The site considered here, on a response regulator transcription factor from a Chloroflexota bacterium, poses a problem of mixed chemistry. Its helices and adjoining loops set aliphatic and aromatic side chains among hydroxyl, amide and charged groups, so a binder has to cover nonpolar surface without leaving polar atoms buried and unpaired.

The target sequence, which may be one domain of the protein, is: MNNVVKKILIAEDESTLVLTLKYNLEREGYAVVIATDGEAAVATAHETRPDLIVLDVMMPRLSGIEVCRILRKEIDVPILILSARADETEKAQGLEAGANDYVIKPFGMSQLMTRIRSLLGPSEHVPPADH

The starting design, an 89-residue minibinder, is: SPTKEEIEQAKRYIEEILEVVKTKTAKSQKKVINVLRLFLDPDSKEVKYILATKSNYEQIKLLSELVLERFDDAKDILGHVLNIAKMLP

Co-folded model of the target and the binder:
């Protein structure tokens, strides 16, 4: 059994969303690191080497799509993009930039957690929530 | 299943949230609403109706009550919401 705690980078500048994502991810047993602009997201990804990145499109400095392109030159961990727009062009750009999933705001936290678990694959055969 | 004590604590958290948000800006009240929405199904007709028809205060009240009804860990969720509400201007 693998006891390594998975680390998730949240790249998001809206403070209440950051705090609520952190709350839910920590309750799922993940370690969380935070970046609040696109340049910080690139730097933090390099420094902390997360297992998955949750990446808002709309951030200061660099957009999430630009961040995704930069990161994909160096890392291959799952990247999940968050966006306020149900725009097929933006979705196509995010996936072309190398994102693994694209989620539209508003989203349900349970649905987001399911997508994150799916992207990470099993680190254990069953989460212990029911035992 | 939540215990009776957990349900009563969740109800007290709702009361505290409502008292706190009375003193907050409309923008801050909308942020509390958005936090509550993250826990609820965005496709729910009941949630959509509340968001389309109710004042900020009534939205916070009704969405918090939905969290209480729908989640075994409503006490913990509403405690998080209260903490957020206290931090906002």
């Amino acid at each position: 059994m693998n006891n390594v705690v998975k680390k998730i980078l949240i790249a998001e500048d809206e403070s209440t969303l950051v705090l609520t994502l952190k709350y839910n991810l920590e309750r799922e047993g993940y370690a969380v690191v935070i970046a609040t602009d696109g340049e910080a997201a690139v730097a933090t990804a390099h420094e902390t080497r997360p297992d998955l990145i949750v990446l808002d499109v709309m951030m200061p400095r660099l957009s999430g799509i630009e961040v995704c392109r930069i990161l994909r030159k160096e890392i291959d961990v799952p990247i999940l993009i968050l966006s306020a727009r149900a725009d097929e062009t933006e979705k196509a750009q995010g996936l072309e930039a190398g994102a693994n999933d694209y989620v539209i705001k508003p989203f349900g936290m349970s649905q987001l957690m399911t997508r994150i678990r799916s992207l990470l694959g099993p680190s254990e055969h069953v989460p212990p929530a029911d035992h | 299943s939540p215990t009776k004590e957990e349900i009563e604590q969740a109800k007290r958290y709702i009361e505290e949230i409502l008292e706190v948000v009375k003193t907050k800006t409309a923008k801050s009240q909308k942020k509390v609403i958005n936090v509550l929405r993250l826990f609820l199904d965005p496709d729910s007709k009941e949630v959509k109706y509340i968001l389309a028809t109710k004042s900020n205060y009534e939205q916070i009240k009704l969405l918090s009550e939905l969290v209480l009804e729908r989640f075994d860990d409503a006490k913990d969720i509403l405690g998080h919401v209260l903490n957020i509400a206290k931090m906002l201007p």

All structures are computed, and the effect of each sequence change is inferred from the modelled interface rather than measured. Each design is compared with the parent, meaning the best design up to that point.

At the start, helix 2 of the binder places K31 against target T16, L38 against target L17, T20, F107 and M109, and F39 against target T20, Y23 and N24. Binder R37 and P42 meet the target loop running from P106 to G108. In and around helix 5, binder H80, I84, M87 and L88 together cover target T16, L19, T20 and Y23, while binder D73 and D76 form salt bridges with target R27.

## Design 1: H80S and I84S

Judged against the parent, the H80S/I84S variant's predicted hold on the target is far looser. In the parent, binder H80 rests on target L19, T20 and Y23 and hydrogen-bonds to T20, and binder I84 covers target T16 and L19. The variant cannot be placed reliably on the target. Serines are probably too short and polar to cover this surface, although the two effects cannot be separated. The starting design remains the parent.

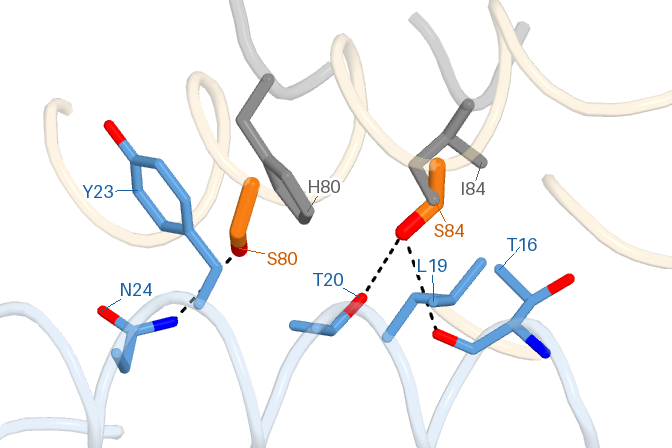
H80S and I84S beside target T16, L19, T20, Y23 and N24, with old side chains in gray, new ones in orange and target residues in blue. Dashes in these pictures mark polar contacts in a single prediction; only those that persist from model to model count as bonds in the text.

## Design 2: F39Y and A52E

For the F39Y/A52E variant, predicted affinity rises relative to the parent. Binder Y39 stays against target T20 and N24, exchanges contact with Y23 for M109, and adds a hydrogen bond to N24. Binder P42 loses its packing against target G108. Position 52, in binder helix 3, has no lasting target contact before or after. A ring that now also offers a polar partner is the likelier source of the gain, but this pair does not isolate it. Both swaps are carried forward.

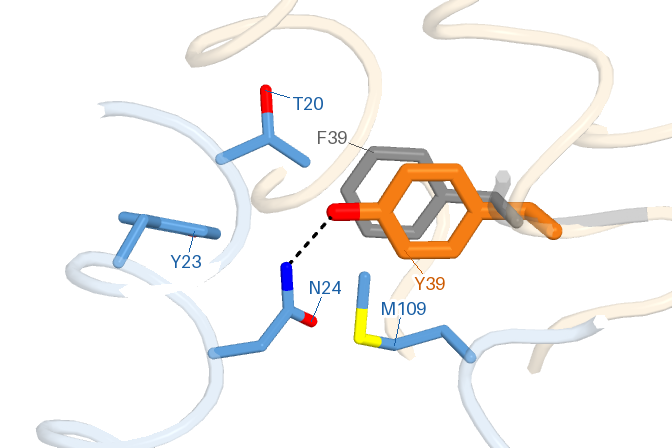
F39Y with target T20, Y23, N24 and M109.

## Design 3: Y39W and H80S

When Y39W and H80S are introduced into the parent, modelled binding declines sharply. No dependable bound arrangement emerges. The swaps remove the binder side chains that hydrogen-bond to target N24 and T20, respectively. Tryptophan is bulkier than tyrosine and lacks its hydroxyl, and serine is unlikely to reach target Y23 as histidine does, so either could be responsible. Neither is kept.

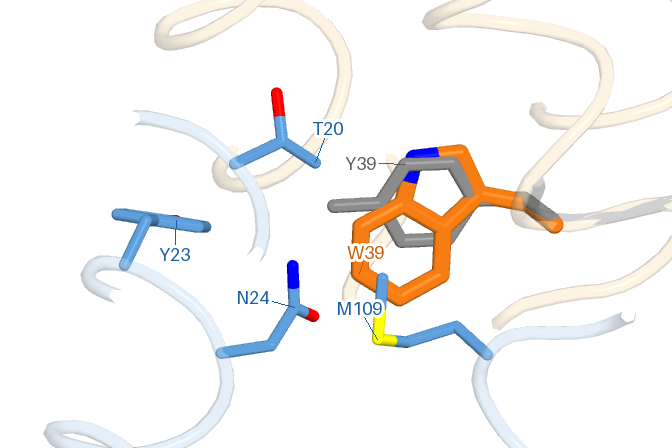
Y39W, with the variant laid onto the parent's pose, beside target T20, Y23, N24 and M109.

## Design 4: V35M and Y39K

As a result of V35M and Y39K, much predicted affinity is lost. Binder V35, in helix 2, only grazes target T16 and T20 in the parent, and the variant's position is too uncertain for new contacts to be assigned. Lysine plausibly makes a poor substitute for a ring lying on target T20 and M109, and the longer methionine may add crowding. The parent stands.

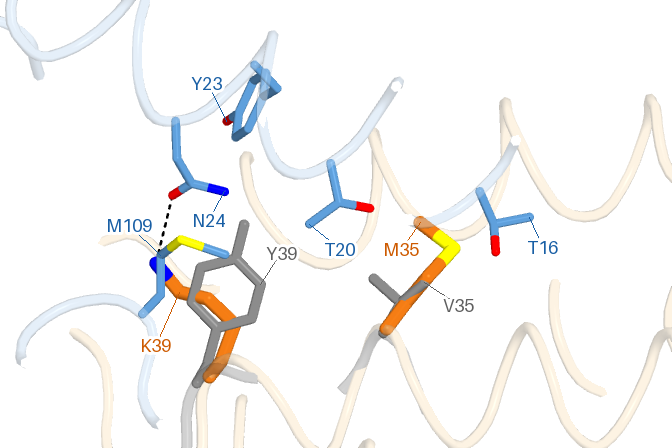
V35M and Y39K with target T16, T20, Y23, N24 and M109.

## Design 5: Y39Q and H80R

The Y39Q/H80R mutant is classed by the prediction as strongly affinity-reducing. Both new side chains can form hydrogen bonds, yet the variant finds no convincing placement. One reading is that flexible polar chains cannot reproduce the packing of the binder's Y39 and H80 rings around target T20. The swaps are discarded.

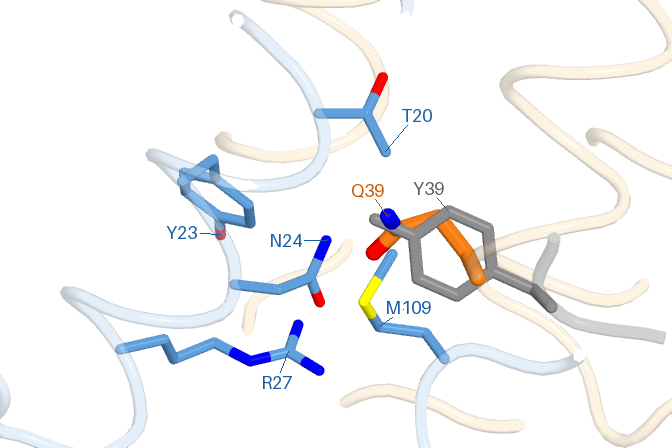
Y39Q with target T20, Y23, N24, R27 and M109.

## Design 6: E6D and Y13N

The binder with E6D and Y13N is predicted to outbind the parent. Both positions lie in binder helix 1, where one swap shortens an acidic side chain and the other replaces an aromatic ring with a small amide. Neither position engages the target consistently in either form, so the contacts do not explain the gain. This design becomes the parent.

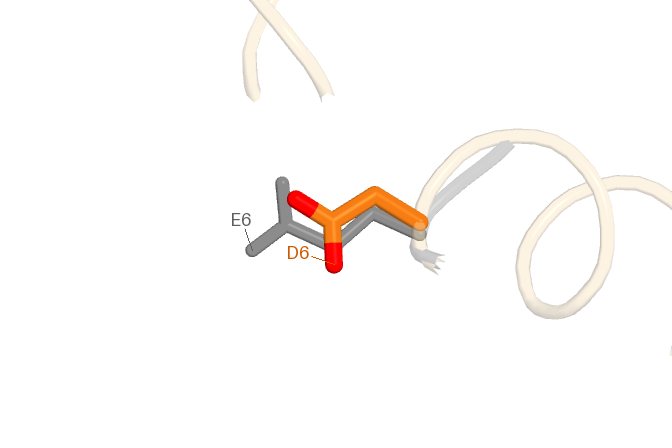
E6D, with no target residue close enough to be drawn.

## Design 7: K31N and L38F

Judged against the parent, the K31N/L38F variant's computed hold is much looser. Binder K31 forms a salt bridge with target E14 in this parent; N31 loses it but still lies against target T16. Binder F38 retains leucine's partners, target L17, T20, F107 and M109, along with the backbone-to-backbone hydrogen bond to M109. The cost may come from the missing charge pair, from a poorer fit of the rigid ring, or from both. Neither swap is retained.

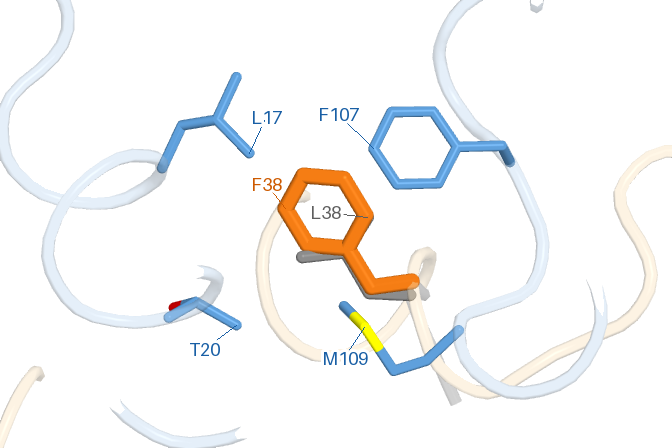
L38F with target L17, T20, F107 and M109.

## Design 8: L38Y and Y39R

For the L38Y/Y39R variant, predicted affinity falls steeply relative to the parent. Binder R39 still hydrogen-bonds to target N24 but gives up tyrosine's packing on T20, N24 and M109. Binder Y38 and H80 also cease to pack against target T20, while binder R37 gains contact with target P106. The uncovering of T20 is a plausible cause, and a hydrogen bond to N24 appears insufficient without the surrounding packing. The parent is unchanged.

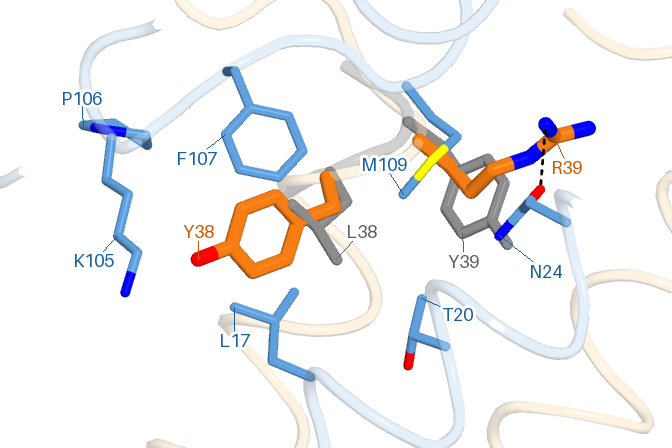
L38Y and Y39R with target residues including L17, T20, N24, P106, F107 and M109.

## Design 9: D73Q and M87R

When D73Q and M87R are introduced into the parent, expected binding declines. Binder D73, in a loop, pairs its charge with target R27, whereas neutral Q73 only brushes that residue. Binder R87 lies on target L19 as methionine does, but brings a charge near a nonpolar side chain. Either change could account for the decline, and both are dropped.

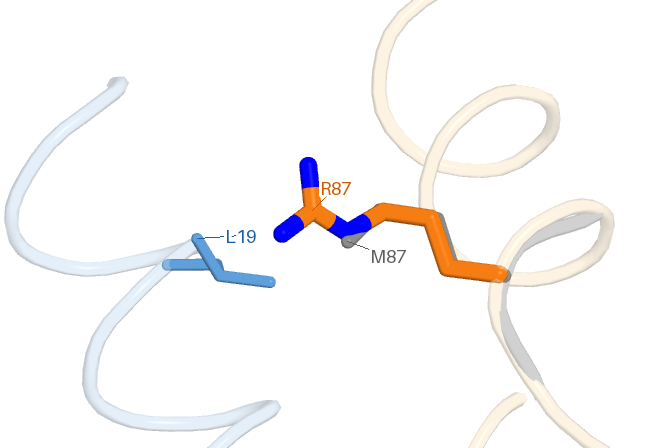
M87R with target L19.

## Design 10: K27E and F71N

As a result of K27E and F71N, predicted affinity is gained. The first swap reverses a charge in binder helix 2, and the second makes a binder loop residue polar. Neither position holds a stable contact with the target before or after. At the interface, binder L38 stops packing against target L17, which offers no evident reason for an improvement. Both swaps pass into the new parent.

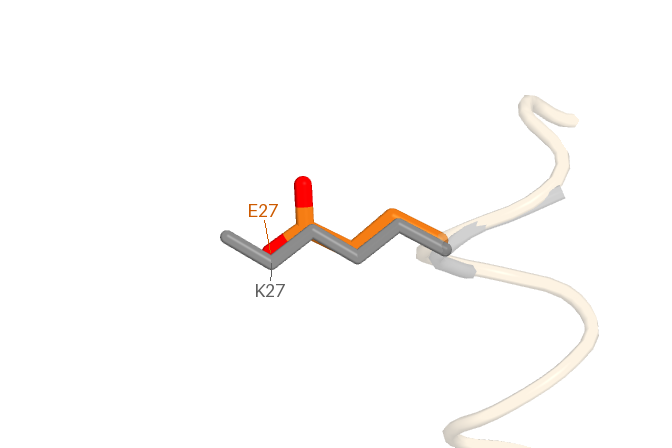
K27E, with no target residue near enough to appear.

## Design 11: D73W and M87L

The D73W/M87L mutant is classed as roughly affinity-neutral in the prediction. Binder W73 replaces the salt bridge to target R27 with packing against Y23 and R27, while binder L87 scarcely reaches target L19. New aromatic contact may offset what is lost, or each swap may simply matter little. The parent is kept.

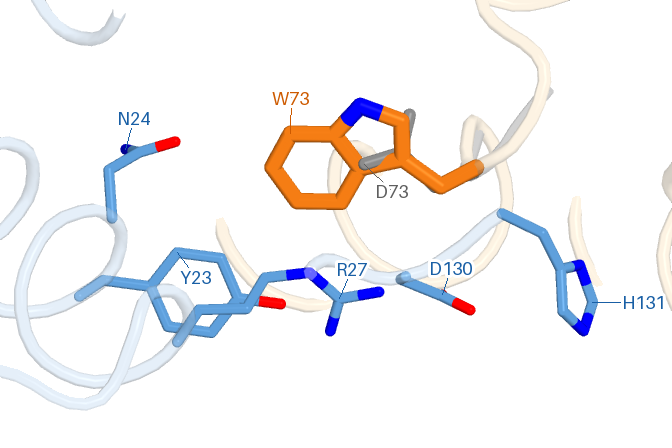
D73W with target Y23, N24, R27, D130 and H131.

## Design 12: Y39T and P42M

The binder with Y39T and P42M is predicted to underperform the parent by a wide margin. Binder T39 makes no persistent contact, apparently being too short to reach target T20, N24 and M109. Binder M42 packs against target P106, which proline only skims in the parent. Elsewhere, binder K31 gains a salt bridge to target E14, and binder D76 loses its bridge to target R27. The added contacts seem not to repay the losses, and the swaps are set aside.

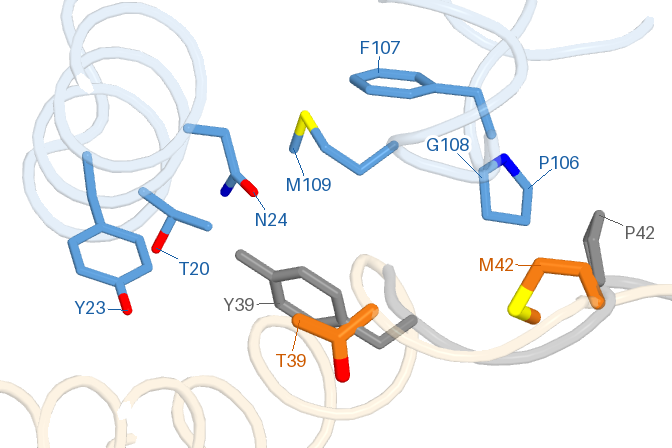
Y39T and P42M with target T20, Y23, N24 and P106 through M109.

## Design 13: V35A and L38M

Judged against the parent, the V35A/L38M variant's modelled hold is looser. Binder M38 keeps leucine's contacts and also reaches target L17. Binder A35 retains a faint contact with target T20 but none with T16, and binder I84 no longer packs against target L19. Thinner packing along this target helix, or the cost of ordering a flexible methionine, may outweigh the new contact. Neither swap is carried forward.

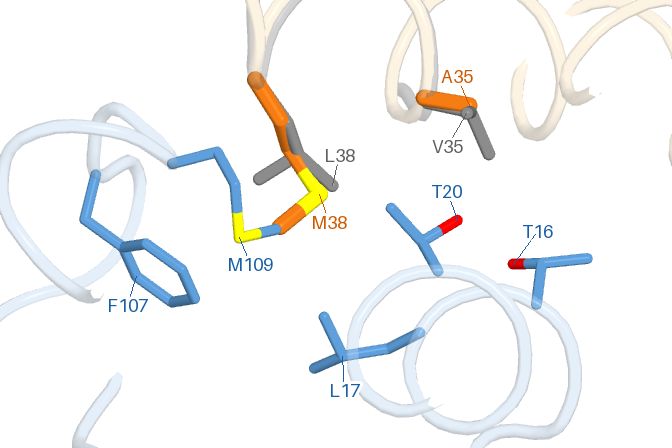
V35A and L38M with target T16, L17, T20, F107 and M109.

## Design 14: Y39F and N71F

For the Y39F/N71F variant, which restores two starting residues, computed affinity falls far below the parent's. Binder F39 lies on target T20, Y23 and N24, without the hydrogen bond to N24 or the contact with M109. Binder D76 loses its salt bridge to target R27, although binder L38 and H80 pick up target L17 and L19, respectively. Together with design 2, this suggests that the tyrosine hydroxyl matters. However, N71F also undoes part of a favorable pair and could contribute despite having no regular target contact. The parent stands.

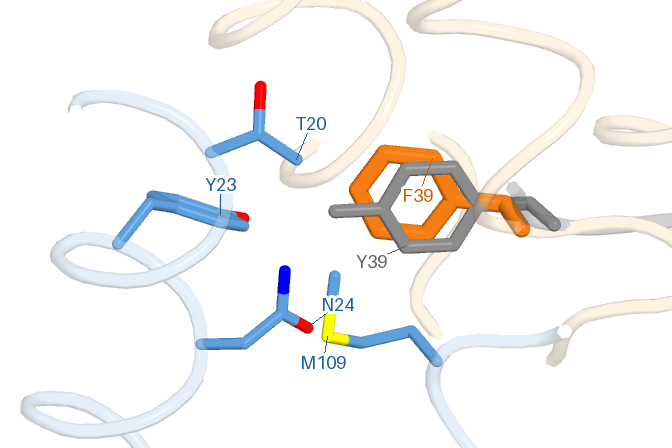
Y39F with target T20, Y23, N24 and M109.

## Design 15: K31V and Y39Q

When K31V and Y39Q are introduced into the parent, predicted binding declines greatly. As in design 5, a variant carrying Q39 has no well-defined position on the target. Loss of the ring that covers target T20 and M109 would explain both cases, but removing binder K31 from target T16 may add to the effect here. Both swaps are discarded.

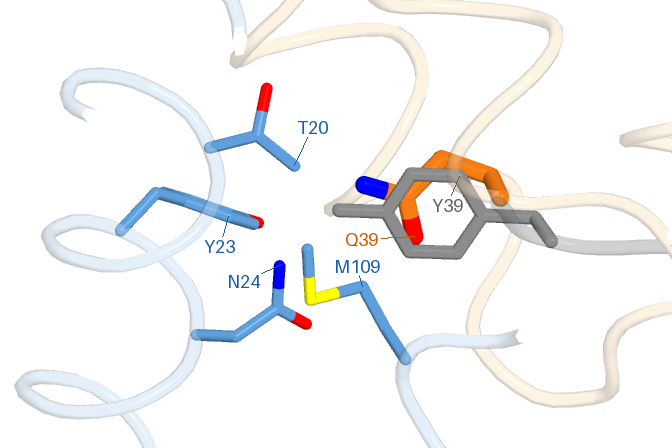
Y39Q with target T20, Y23, N24 and M109.

## Design 16: R37T and D73P

As a result of R37T and D73P, a great deal of predicted affinity is lost. In the parent, binder R37 makes only glancing contact with target P106, and binder D73 pairs with target R27. The variant's complex is too uncertain to interpret. Because design 11 gives up the same salt bridge at little net cost, charge loss alone is an unlikely explanation. Proline may distort the loop, or β-branched threonine may destabilize helix 2. The parent is retained.

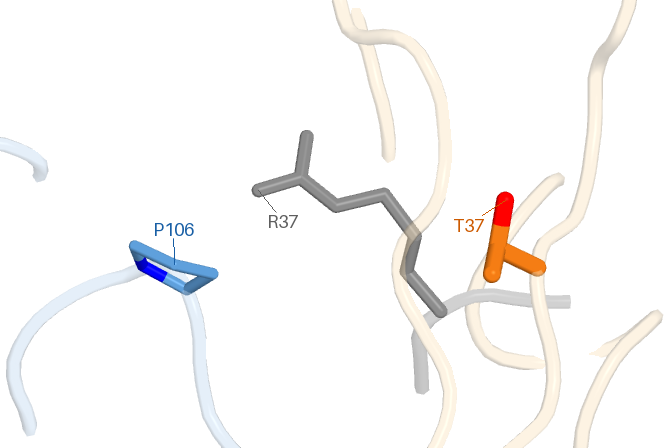
R37T, with the variant laid onto the parent's pose, beside target P106.

## Design 17: L38F and P42G

The L38F/P42G mutant is predicted to be affinity-reducing. Binder F38 preserves leucine's contacts and extends to target L17 and P106, while binder G42 loses proline's light touch on target P106 and G108. As in design 13, a wider reach from position 38 accompanies a poorer result. The ring may fit less well, or glycine may make the loop too mobile. Neither swap is kept.

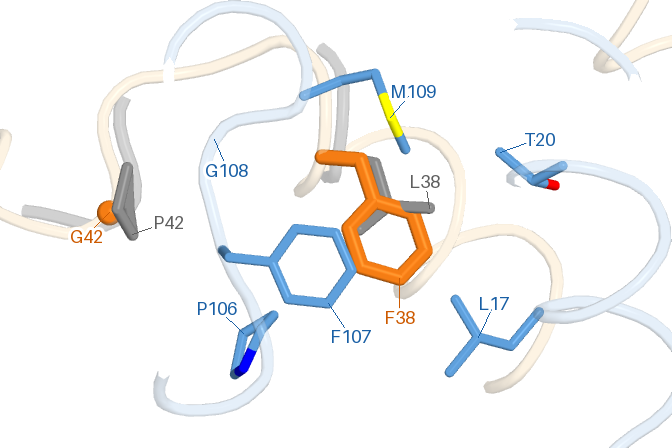
L38F and P42G with target L17, T20 and P106 through M109.

## The resulting binder and the target's preferences

The best overall is design 10, which carries E6D, Y13N, K27E, F39Y, A52E and F71N. Its interface is modelled with confidence, and it is predicted to bind far better than the starting design.

Its sequence is: SPTKEDIEQAKRNIEEILEVVKTKTAESQKKVINVLRLYLDPDSKEVKYILETKSNYEQIKLLSELVLERNDDAKDILGHVLNIAKMLP

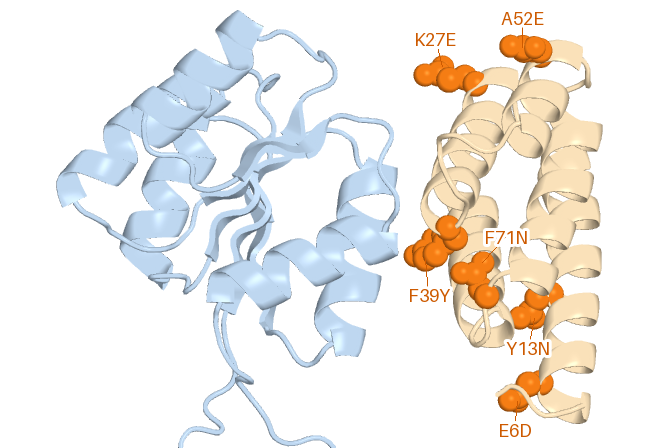
The whole final complex, with the target in pale blue, the binder in pale orange and the side chains that differ from the start as orange spheres.

The predictions favor a binder that surrounds target T20 with close packing and supplies hydrogen bonds from the same residues. At binder position 39 they favor tyrosine, which covers target T20 and M109 while hydrogen-bonding to N24. At position 38 they favor leucine, set against target T20, F107 and M109 with its backbone bonded to that of M109. At position 80 they favor histidine, which hydrogen-bonds to target T20 and rests on Y23.

Around this center, the favored design covers target T16 and L19 with nonpolar I84, M87 and L88, helped by K31 at T16, and meets target R27 with acidic D73 and D76. Tryptophan at binder position 73 is tolerated, at least alongside M87L. Swaps to polar or acidic residues away from the interface also accompany predicted gains, for reasons the contacts do not reveal.

The predictions disfavor every tested design that replaces binder Y39, puts an aromatic residue or methionine at 38, puts serine or arginine at 80, or replaces K31 or P42, as well as the D73Q/M87R and R37T/D73P pairs. Since all swaps come in pairs, these preferences are inferences, best supported at position 39, where the predictions favor an aromatic ring and a hydroxyl together.